# Binding a phenylalanine on the strand of a Streptomyces DUF317 protein

A phenylalanine stands at the start of a short strand in the target, a DUF317 domain-containing protein from Streptomyces. Its ring offers a hydrophobic surface, and the backbone just beyond it offers hydrogen bonds. The binder is a 72-residue miniprotein. All structures and binding effects described here are computed, and however reasonable they look, none has been measured.

Target sequence: MTERQLAAFADTHLWRVPFDTSPRHLVGPGDDRRVTHVLAAAGWTPVSDPLASEIVLSSPDHRHSLQFEPRSSTSAWWRLRAQSTDAEPGWYAEFGELVPAEVLAAVAEALVLPPPSEPQDTLTAARDAGWDIDARGVADSPDRACRIERLREADSTTAWYVRAHDPYRGPQGPRLWHAMFEARTPEHLVQAFVTALADPAPVQRGMHER

Starting binder sequence: GIRILINISPKNGKLVITVSVLDDDGKLLNSLEFDDDSIDDDDFDKFPELSEEERLDLRFVVKFIFRRFGRR

Predicted structure:
């Protein structure tokens, strides 16, 4: 069966029976609307041209925006931004096409809720799920197909890079997707990402998948 | 009823997809492994627990997963 035949079949079978699929780092993007629904339910509104191929949602106070740009000329299809204020620096995070929507939705949920009052270990869920975490804070999934890297900056802040890849093609081989959290990104958002990603519970995938 | 689970696992230099069929109590009724090198459309007939429509949907989902990872 050709790729064109598969796509045509998928178009006629949308919303049929989904299957529980795991592990989360390999399941593919799922339904993009899951992410935008979380933000819309929290009062975020579109500020992009409704005829454009991209969607930009802005928070009610205009502090944050999410840009979803399918077929971006870059490898990032999702971009999350916080504006600088007098009290807090801005920050930036980005996510590739194949990052699971459930994981991004968890980040969106964490963003619209009050931040936790106490710091937490960002990698707790990965450790609990049996990921191999080294002394530098680099975490590898048990199947070696996903890596979370803590990147210490010169000013002692921490950026985070996450990639899914074929472990047999080597560490510099083609990646399936990435996520990057700029150093000033609130760490509870990174924790929400890691928690949703490392969760062993399957997610539903079906014929409407890219 | 039944439940259908798909697990994607890198093994022996390739992706292997395991499809498991469970009953409502979590008892394993059937399980088959697929890899992109040996997958055959007729292998999906080896799931008597599934309707013809479920077998067809499963076949395409498994093939979409393999396509996504591109074996190049």
């Amino acid at each position: 069966m050709t790729e064109r035949q598969l796509a045509a079949f998928a178009d006629t079978h949308l919303w049929r029976v989904p299957f529980d699929t795991s592990p989360r780092h390999l399941v593919g993007p799922g339904d993009d609307r899951r992410v935008t629904h979380v933000l819309a339910a929290a009062g975020w509104t579109p500020v992009s041209d409704p005829l454009a191929s991209e969607i930009v949602l802005s928070s009610p106070d205009h502090r944050h925006s999410l840009q979803f740009e399918p077929r971006s000329s870059t490898s990032a299809w999702w971009r999350l931004r916080a504006q600088s204020t007098d009290a807090e620096p801005g920050w930036y995070a980005e996510f590739g096409e194949l990052v699971p929507a459930e994981v991004l939705a968890a980040v969106a949920e964490a963003l619209v809720l009050p931040p936790p009052s106490e710091p937490q270990d960002t990698l707790t869920a990965a450790r609990d799920a049996g990921w191999d975490i080294d002394a530098r804070g680099v975490a590898d999934s048990p199947d070696r197909a996903c890596r979370i890297e803590r990147l210490r900056e010169a000013d002692s802040t921490t950026a985070w890079y996450v990639r899914a890849h074929d472990p047999y093609r080597g560490p510099q081989g083609p990646r399936l997707w990435h996520a990057m959290f700029e150093a000033r990104t609130p760490e509870h958002l990174v924790q929400a990402f890691v928690t949703a990603l490392a969760d062993p519970a399957p997610v539903q995938r079906g014929m409407h998948e890219r | 009823g039944i439940r259908i689970l798909i697990n994607i696992s890198p093994k022996n230099g390739k992706l292997v997809i395991t499809v498991s069929v469970l009953d409502d109590d979590g008892k394993l009724l059937n399980s088959l492994e697929f890899d992109d090198d040996s997958i055959d459309d007729d292998d999906f007939d080896k799931f008597p627990e599934l309707s013809e429509e479920e077998r067809l949907d499963l076949r395409f989902v498994v093939k979409f997963i393999f396509r996504r990872f591109g074996r190049r």

The phenylalanine is the target's Phe19. In the starting model, the binder's first strand pairs with the target backbone at Asp20 and Ser22, while Ile4 and Ile6 from that strand and Asp57, Leu58 and Val61 from the binder's second helix gather around the ring. Each candidate is a mutation of the current lead, the best binder so far, and is judged against it.

## The rim of the interface

Asp57Glu, in the binder's second helix, is predicted to be harmless but no improvement. The aspartate forms a salt bridge with the target's Arg16 and touches Phe19. The longer glutamate lies against Arg16, Val17, Phe19 and Met207 and hydrogen-bonds to the backbone of Val17 and Met207, but gives up the salt bridge. Gains and losses may cancel, and the starting design remains the lead.

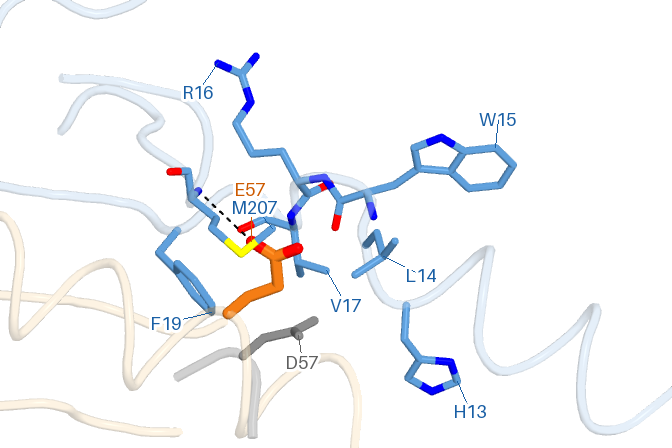
Asp57Glu near the target's Arg16, Val17, Phe19 and Met207, with the old side chain in gray, the new one in orange and target residues in blue. These views use one predicted model apiece and draw its polar contacts as dashes; the text goes by what most predictions agree on, which may be fewer bonds.

Asn7Gly, in the binder's first strand, is expected to hurt. Asparagine hydrogen-bonds to the target's Ser22, which glycine only grazes, and a new contact between binder Ile8 and target Thr21 does not compensate. The lost bond is a likely cause, as is the flexibility glycine brings to a strand. Asn7 stays.

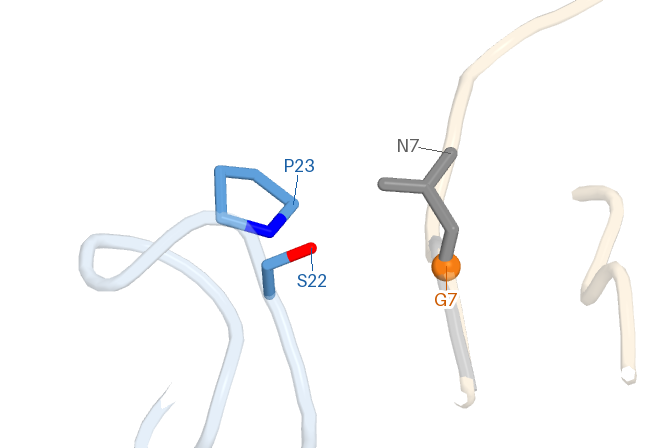
Asn7Gly beside the target's Ser22 and Pro23.

Gly13Ala, in a binder loop, leaves predicted affinity about the same. Both residues merely brush the target's Tyr168, so the added methyl group appears to have little to engage. The mutation is set aside.

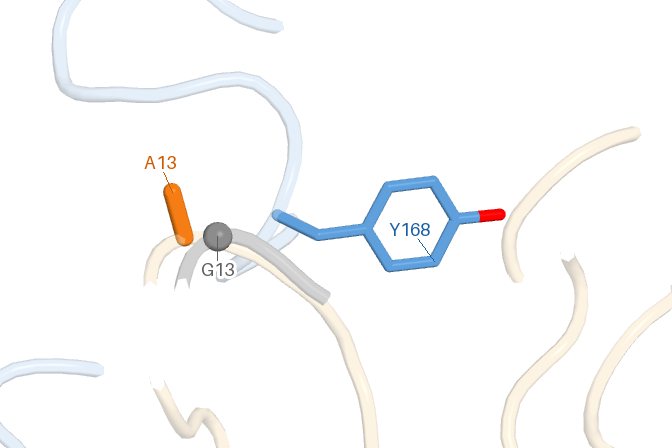
Gly13Ala near the target's Tyr168.

## The helix across Phe19

With Leu58Ala, predicted affinity is lower. Alanine still touches the target's Phe19, as leucine does, but presumably covers less of the ring and leaves space unfilled. The lead keeps its leucine.

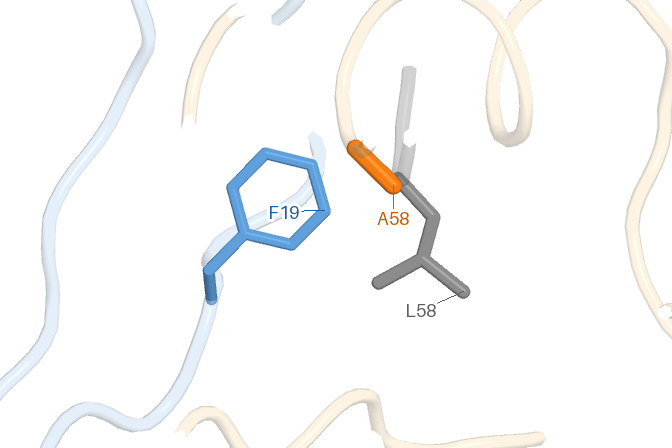
Leu58Ala with the target's Phe19.

Val61Phe, one helical turn along, is expected to help greatly. Valine meets the target's Phe19 and Gly206, and phenylalanine extends that reach to Arg205 and Met207. Elsewhere, binder Leu15 gains contact with target Tyr168, while binder Asp57 leaves Phe19. A broad ring can lie against a glycine backbone and the aliphatic parts of arginine and methionine, so it probably fills room that valine leaves open. This candidate becomes the current lead.

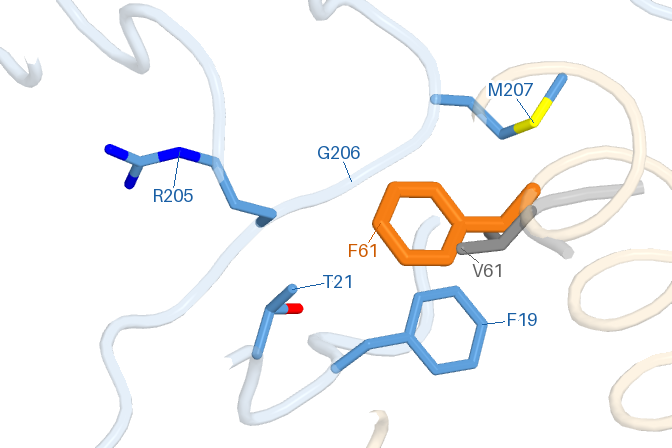
Val61Phe among the target's Phe19, Thr21, Arg205, Gly206 and Met207.

## Along the helix and at its far end

Phe69Val, at the end of the binder's second helix, is predicted to be neutral. The ring touches the target's Leu26, Pro167 and Leu176, whereas valine reaches only Pro167. Binder Arg68 also loses its hydrogen bond to the backbone of target Arg210, and binder Ile4 picks up target Val17. The ring seems to contribute less than its contacts suggest, but the lead is unchanged.

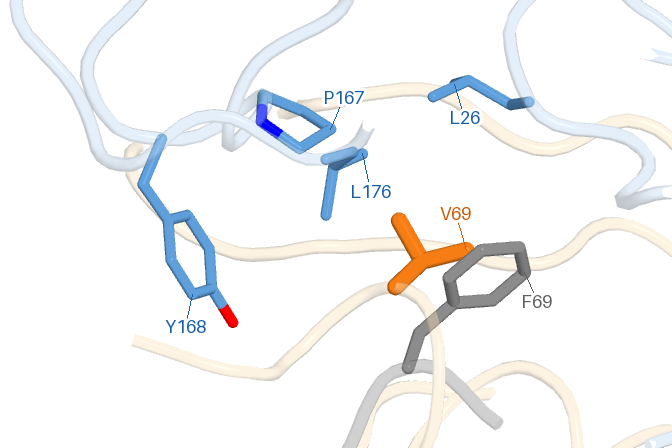
Phe69Val near the target's Leu26, Pro167, Tyr168 and Leu176.

Predicted affinity hardly moves with Phe60Met. The binder's phenylalanine rests against the target's Met1, Leu6, Phe9 and Met207, and methionine retains only Met207. Contact with the target's N-terminal region therefore looks dispensable at this position. Phe60 remains, since nothing is gained.

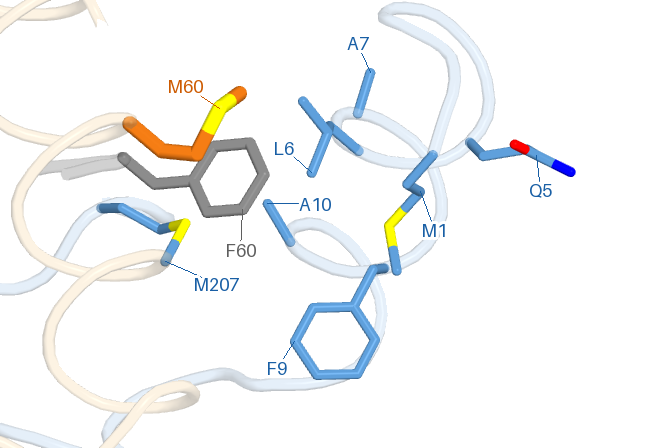
Phe60Met with the target's Met1, Leu6, Phe9 and Met207.

Phe61Ala is predicted to be harmful. Alanine keeps a contact with the target's Phe19 but falls short of Arg205, Gly206 and Met207. This supports the idea that the ring is useful because it bridges these separate stretches of the target, and Phe61 is retained.

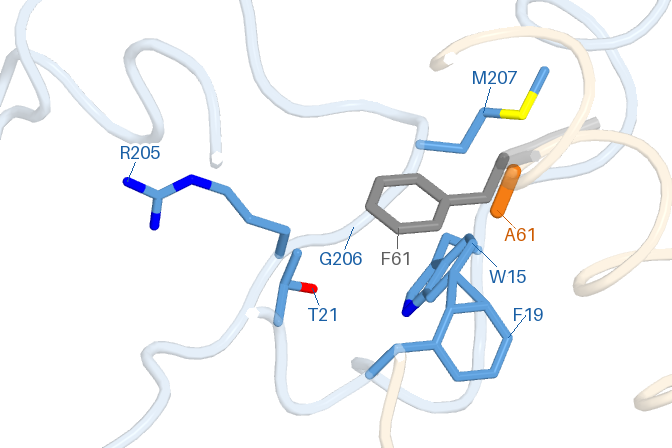
Phe61Ala facing the target's Phe19, Arg205, Gly206 and Met207.

Phe69Leu is expected to help. Of the ring's target partners, Leu26, Pro167 and Leu176, leucine keeps only Leu176, and binder Asp57 regains contact with Phe19. The contacts alone do not explain the gain. Leucine may fit against Leu176 more comfortably than the ring while reaching farther than valine, and it favors a helix more than either. It joins Phe61 in the current lead.

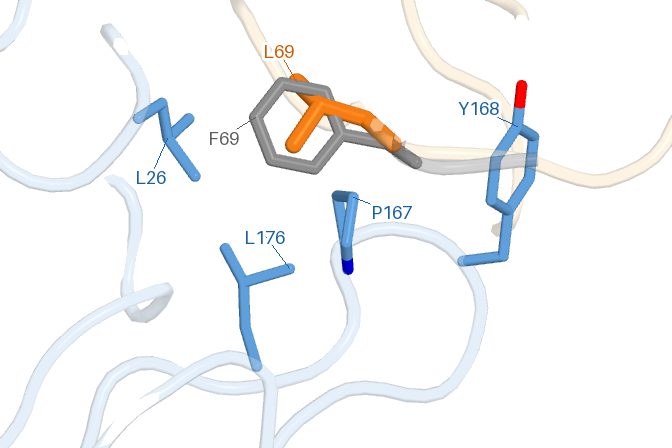
Phe69Leu near the target's Leu26, Pro167, Tyr168 and Leu176.

## Where strand and helix meet the target

Leu58Phe is expected to hurt badly. Either side chain touches the target's Phe19, but with the ring in place, binder Pro10 loses target Leu26 and binder Leu15 loses target Tyr168. A restored salt bridge between binder Asp57 and target Arg16 does not rescue the candidate. The distant losses suggest that extra bulk shifts the binder. With alanine also unfavorable, this space seems sized for leucine, which stays.

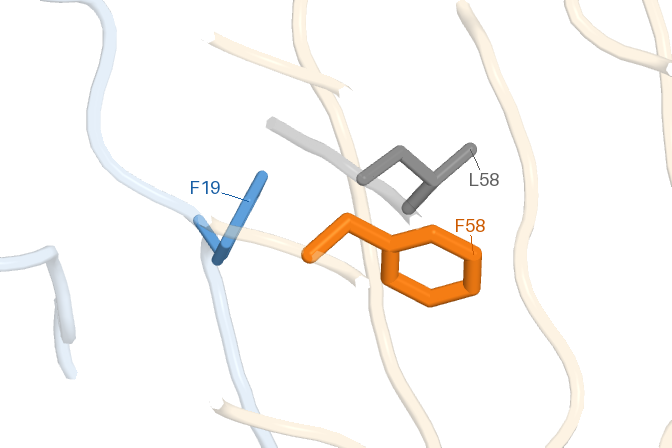
Leu58Phe with the target's Phe19.

For Ile8Tyr, in the binder's first strand, predicted affinity is much lower. Tyrosine preserves isoleucine's backbone hydrogen bond with the target's Ser22 and its contact with Leu26, and adds Thr21 and Val27. Around it, the binder's Ile6, Pro10 and Asp57 lose the target's Thr21, Leu26 and Phe19, respectively, while binder Lys14 gains Tyr168 and binder Phe61 gains Thr21. The large ring probably makes room for itself at the expense of the surrounding fit. The lead keeps Ile8.

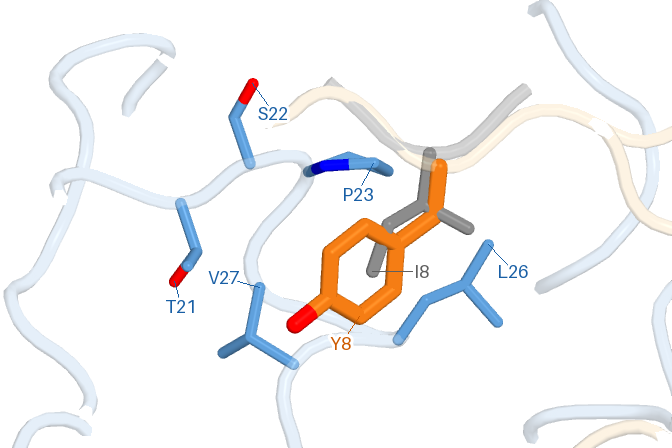
Ile8Tyr among the target's Thr21, Ser22, Pro23, Leu26 and Val27.

Leu5His, in the same strand, is predicted to make little difference. Histidine keeps leucine's contact with the target's Asp20, reaches Pro202 and hydrogen-bonds to Ser22, while binder Asp57 slips off Phe19. The new bond may do little more than replace one with water, and the mutation is not adopted.

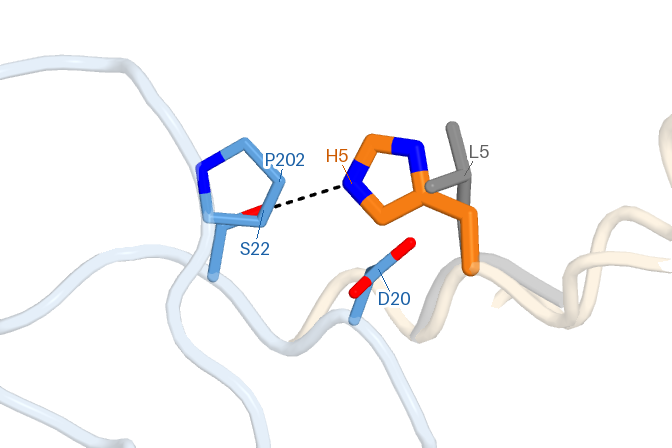
Leu5His near the target's Asp20, Ser22 and Pro202.

Asp57Ala, back in the helix, is predicted to be helpful. In the current lead, the aspartate lies against the target's Trp15 and Phe19, with no salt bridge to Arg16. Alanine touches Trp15 and Val17, and binder Phe64 gains contact with target Met207. Removing an unpaired charge from hydrophobic surroundings probably lowers the cost of shedding water, and alanine also suits a helix. Glutamate, tried on the starting design, kept the charge and brought no gain. Ala57 is carried forward with Phe61 and Leu69.

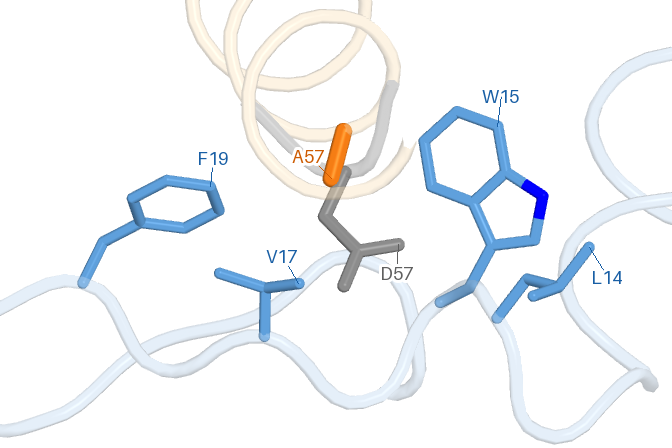
Asp57Ala beside the target's Leu14, Trp15, Val17 and Phe19.

## The paired strand and the neighboring aromatic rings

Ile6Val is predicted to be harmless, though no better. Valine preserves the contacts with the target's Phe19 and Thr21 and the backbone hydrogen bonds with Asp20 and Ser22. Both residues are β-branched and suit a strand, so the missing carbon seems unimportant. Ile6 stays.

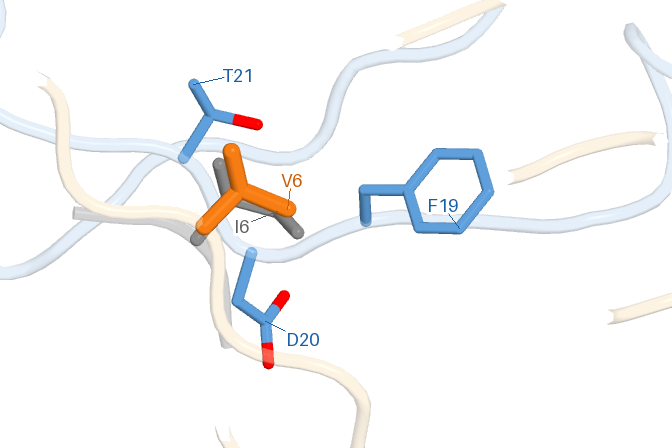
Ile6Val alongside the target's Phe19, Asp20 and Thr21.

Phe60Tyr leaves predicted affinity essentially unchanged. In this lead, the binder's phenylalanine contacts the target's Met1, Leu6, Phe9 and Trp15. Tyrosine meets Leu6 and Met207 instead, while binder Phe61 and Phe64 both lose Met207. As with methionine, the position appears to tolerate a different set of partners, and the lead is retained.

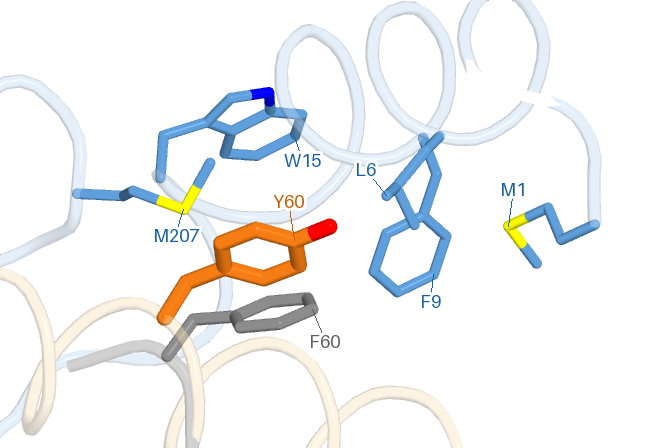
Phe60Tyr among the target's Met1, Leu6, Phe9, Trp15 and Met207.

Asn7His is expected neither to help nor to hurt. Histidine maintains the hydrogen bond to the target's Ser22, although binder Arg72 loses contact with target Tyr168. Set beside the glycine result, this suggests that a side chain able to bond with Ser22 matters more than its exact shape. The lead keeps asparagine.

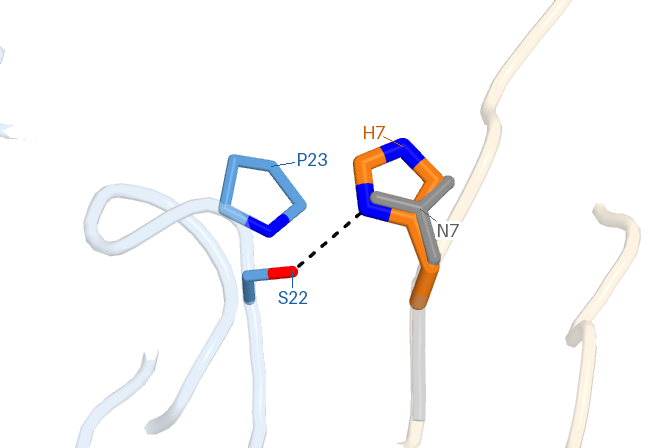
Asn7His beside the target's Ser22 and Pro23.

Phe61Val, which restores the starting residue, gives a lower predicted affinity. Valine holds the target's Phe19 and Gly206 but loses Arg205 and Met207. Binder Arg68 gains target Gly28, while the binder's Glu54 and Arg72 lose the target's Val17 and Tyr168. The ring's reach evidently still matters alongside Ala57 and Leu69, so Phe61 stays.

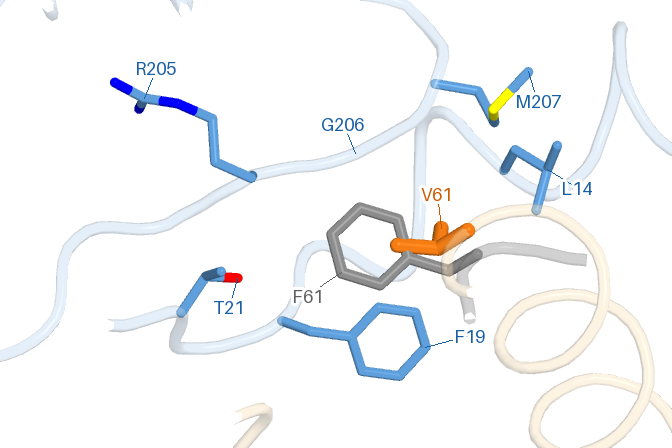
Phe61Val facing the target's Phe19, Arg205, Gly206 and Met207.

Phe61Ile is expected to hurt. Like valine, isoleucine reaches the target's Phe19 and Gly206 but neither Arg205 nor Met207. Binder Phe60 gains target Ala10, and binder Arg72 loses target Tyr168. Hydrophobicity alone seems insufficient without the length and flat face of the ring, and the mutation is not kept.

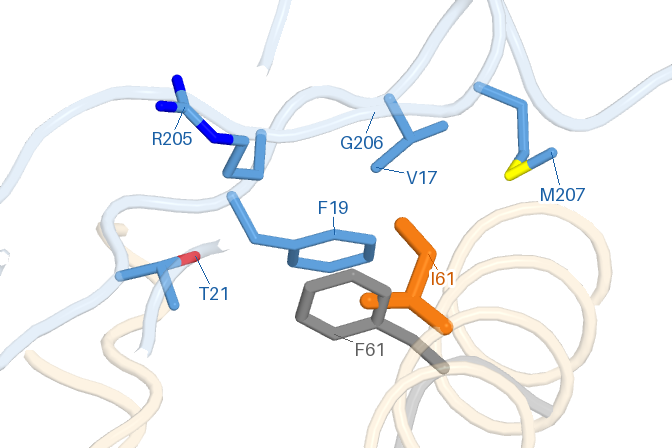
Phe61Ile facing the target's Phe19, Arg205, Gly206 and Met207.

## What the site asks of a binder

The best design combines Asp57Ala, Val61Phe and Phe69Leu. Its predicted affinity is much higher than that of the starting design, and its interface is modelled with confidence.

Final binder sequence: GIRILINISPKNGKLVITVSVLDDDGKLLNSLEFDDDSIDDDDFDKFPELSEEERLALRFFVKFIFRRLGRR

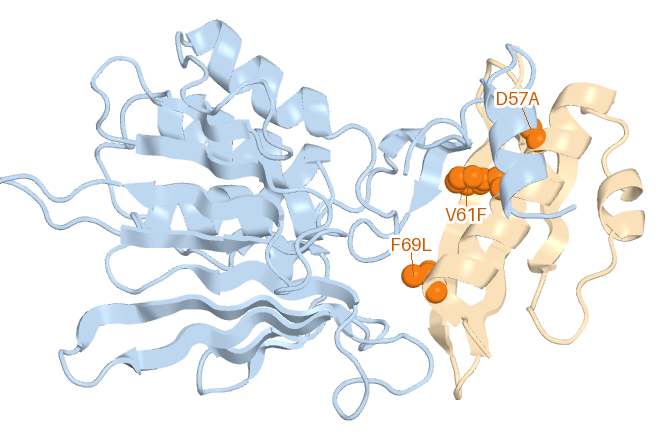
The final complex, with the target in pale blue, the binder in pale orange and the side chains that differ from the start as orange spheres.

The predictions favor a binder that pairs a strand with the target's Asp20 and Ser22 and encloses Phe19 in well-fitted hydrophobic side chains. On that strand, they favor isoleucine or valine at binder position 6, a hydrogen-bonding partner for Ser22 such as asparagine or histidine at 7, and isoleucine over tyrosine at 8.

On the binder's helix, the clearest preference is for phenylalanine at 61, spanning from the target's Phe19 to Arg205, Gly206 and Met207. The predictions also favor leucine at 58 against Phe19, a small uncharged alanine at 57 beside Trp15 and Val17, and leucine at 69 against Leu176. Binder positions 5, 13 and 60 tolerate the substitutions tried.

The choices predicted to be worth avoiding are glycine at binder position 7, alanine at 58, smaller aliphatic residues at 61, an unpaired acid at 57 and, above all, aromatic bulk at 8 or 58. This target appears to reward a large ring only where there is room to receive it.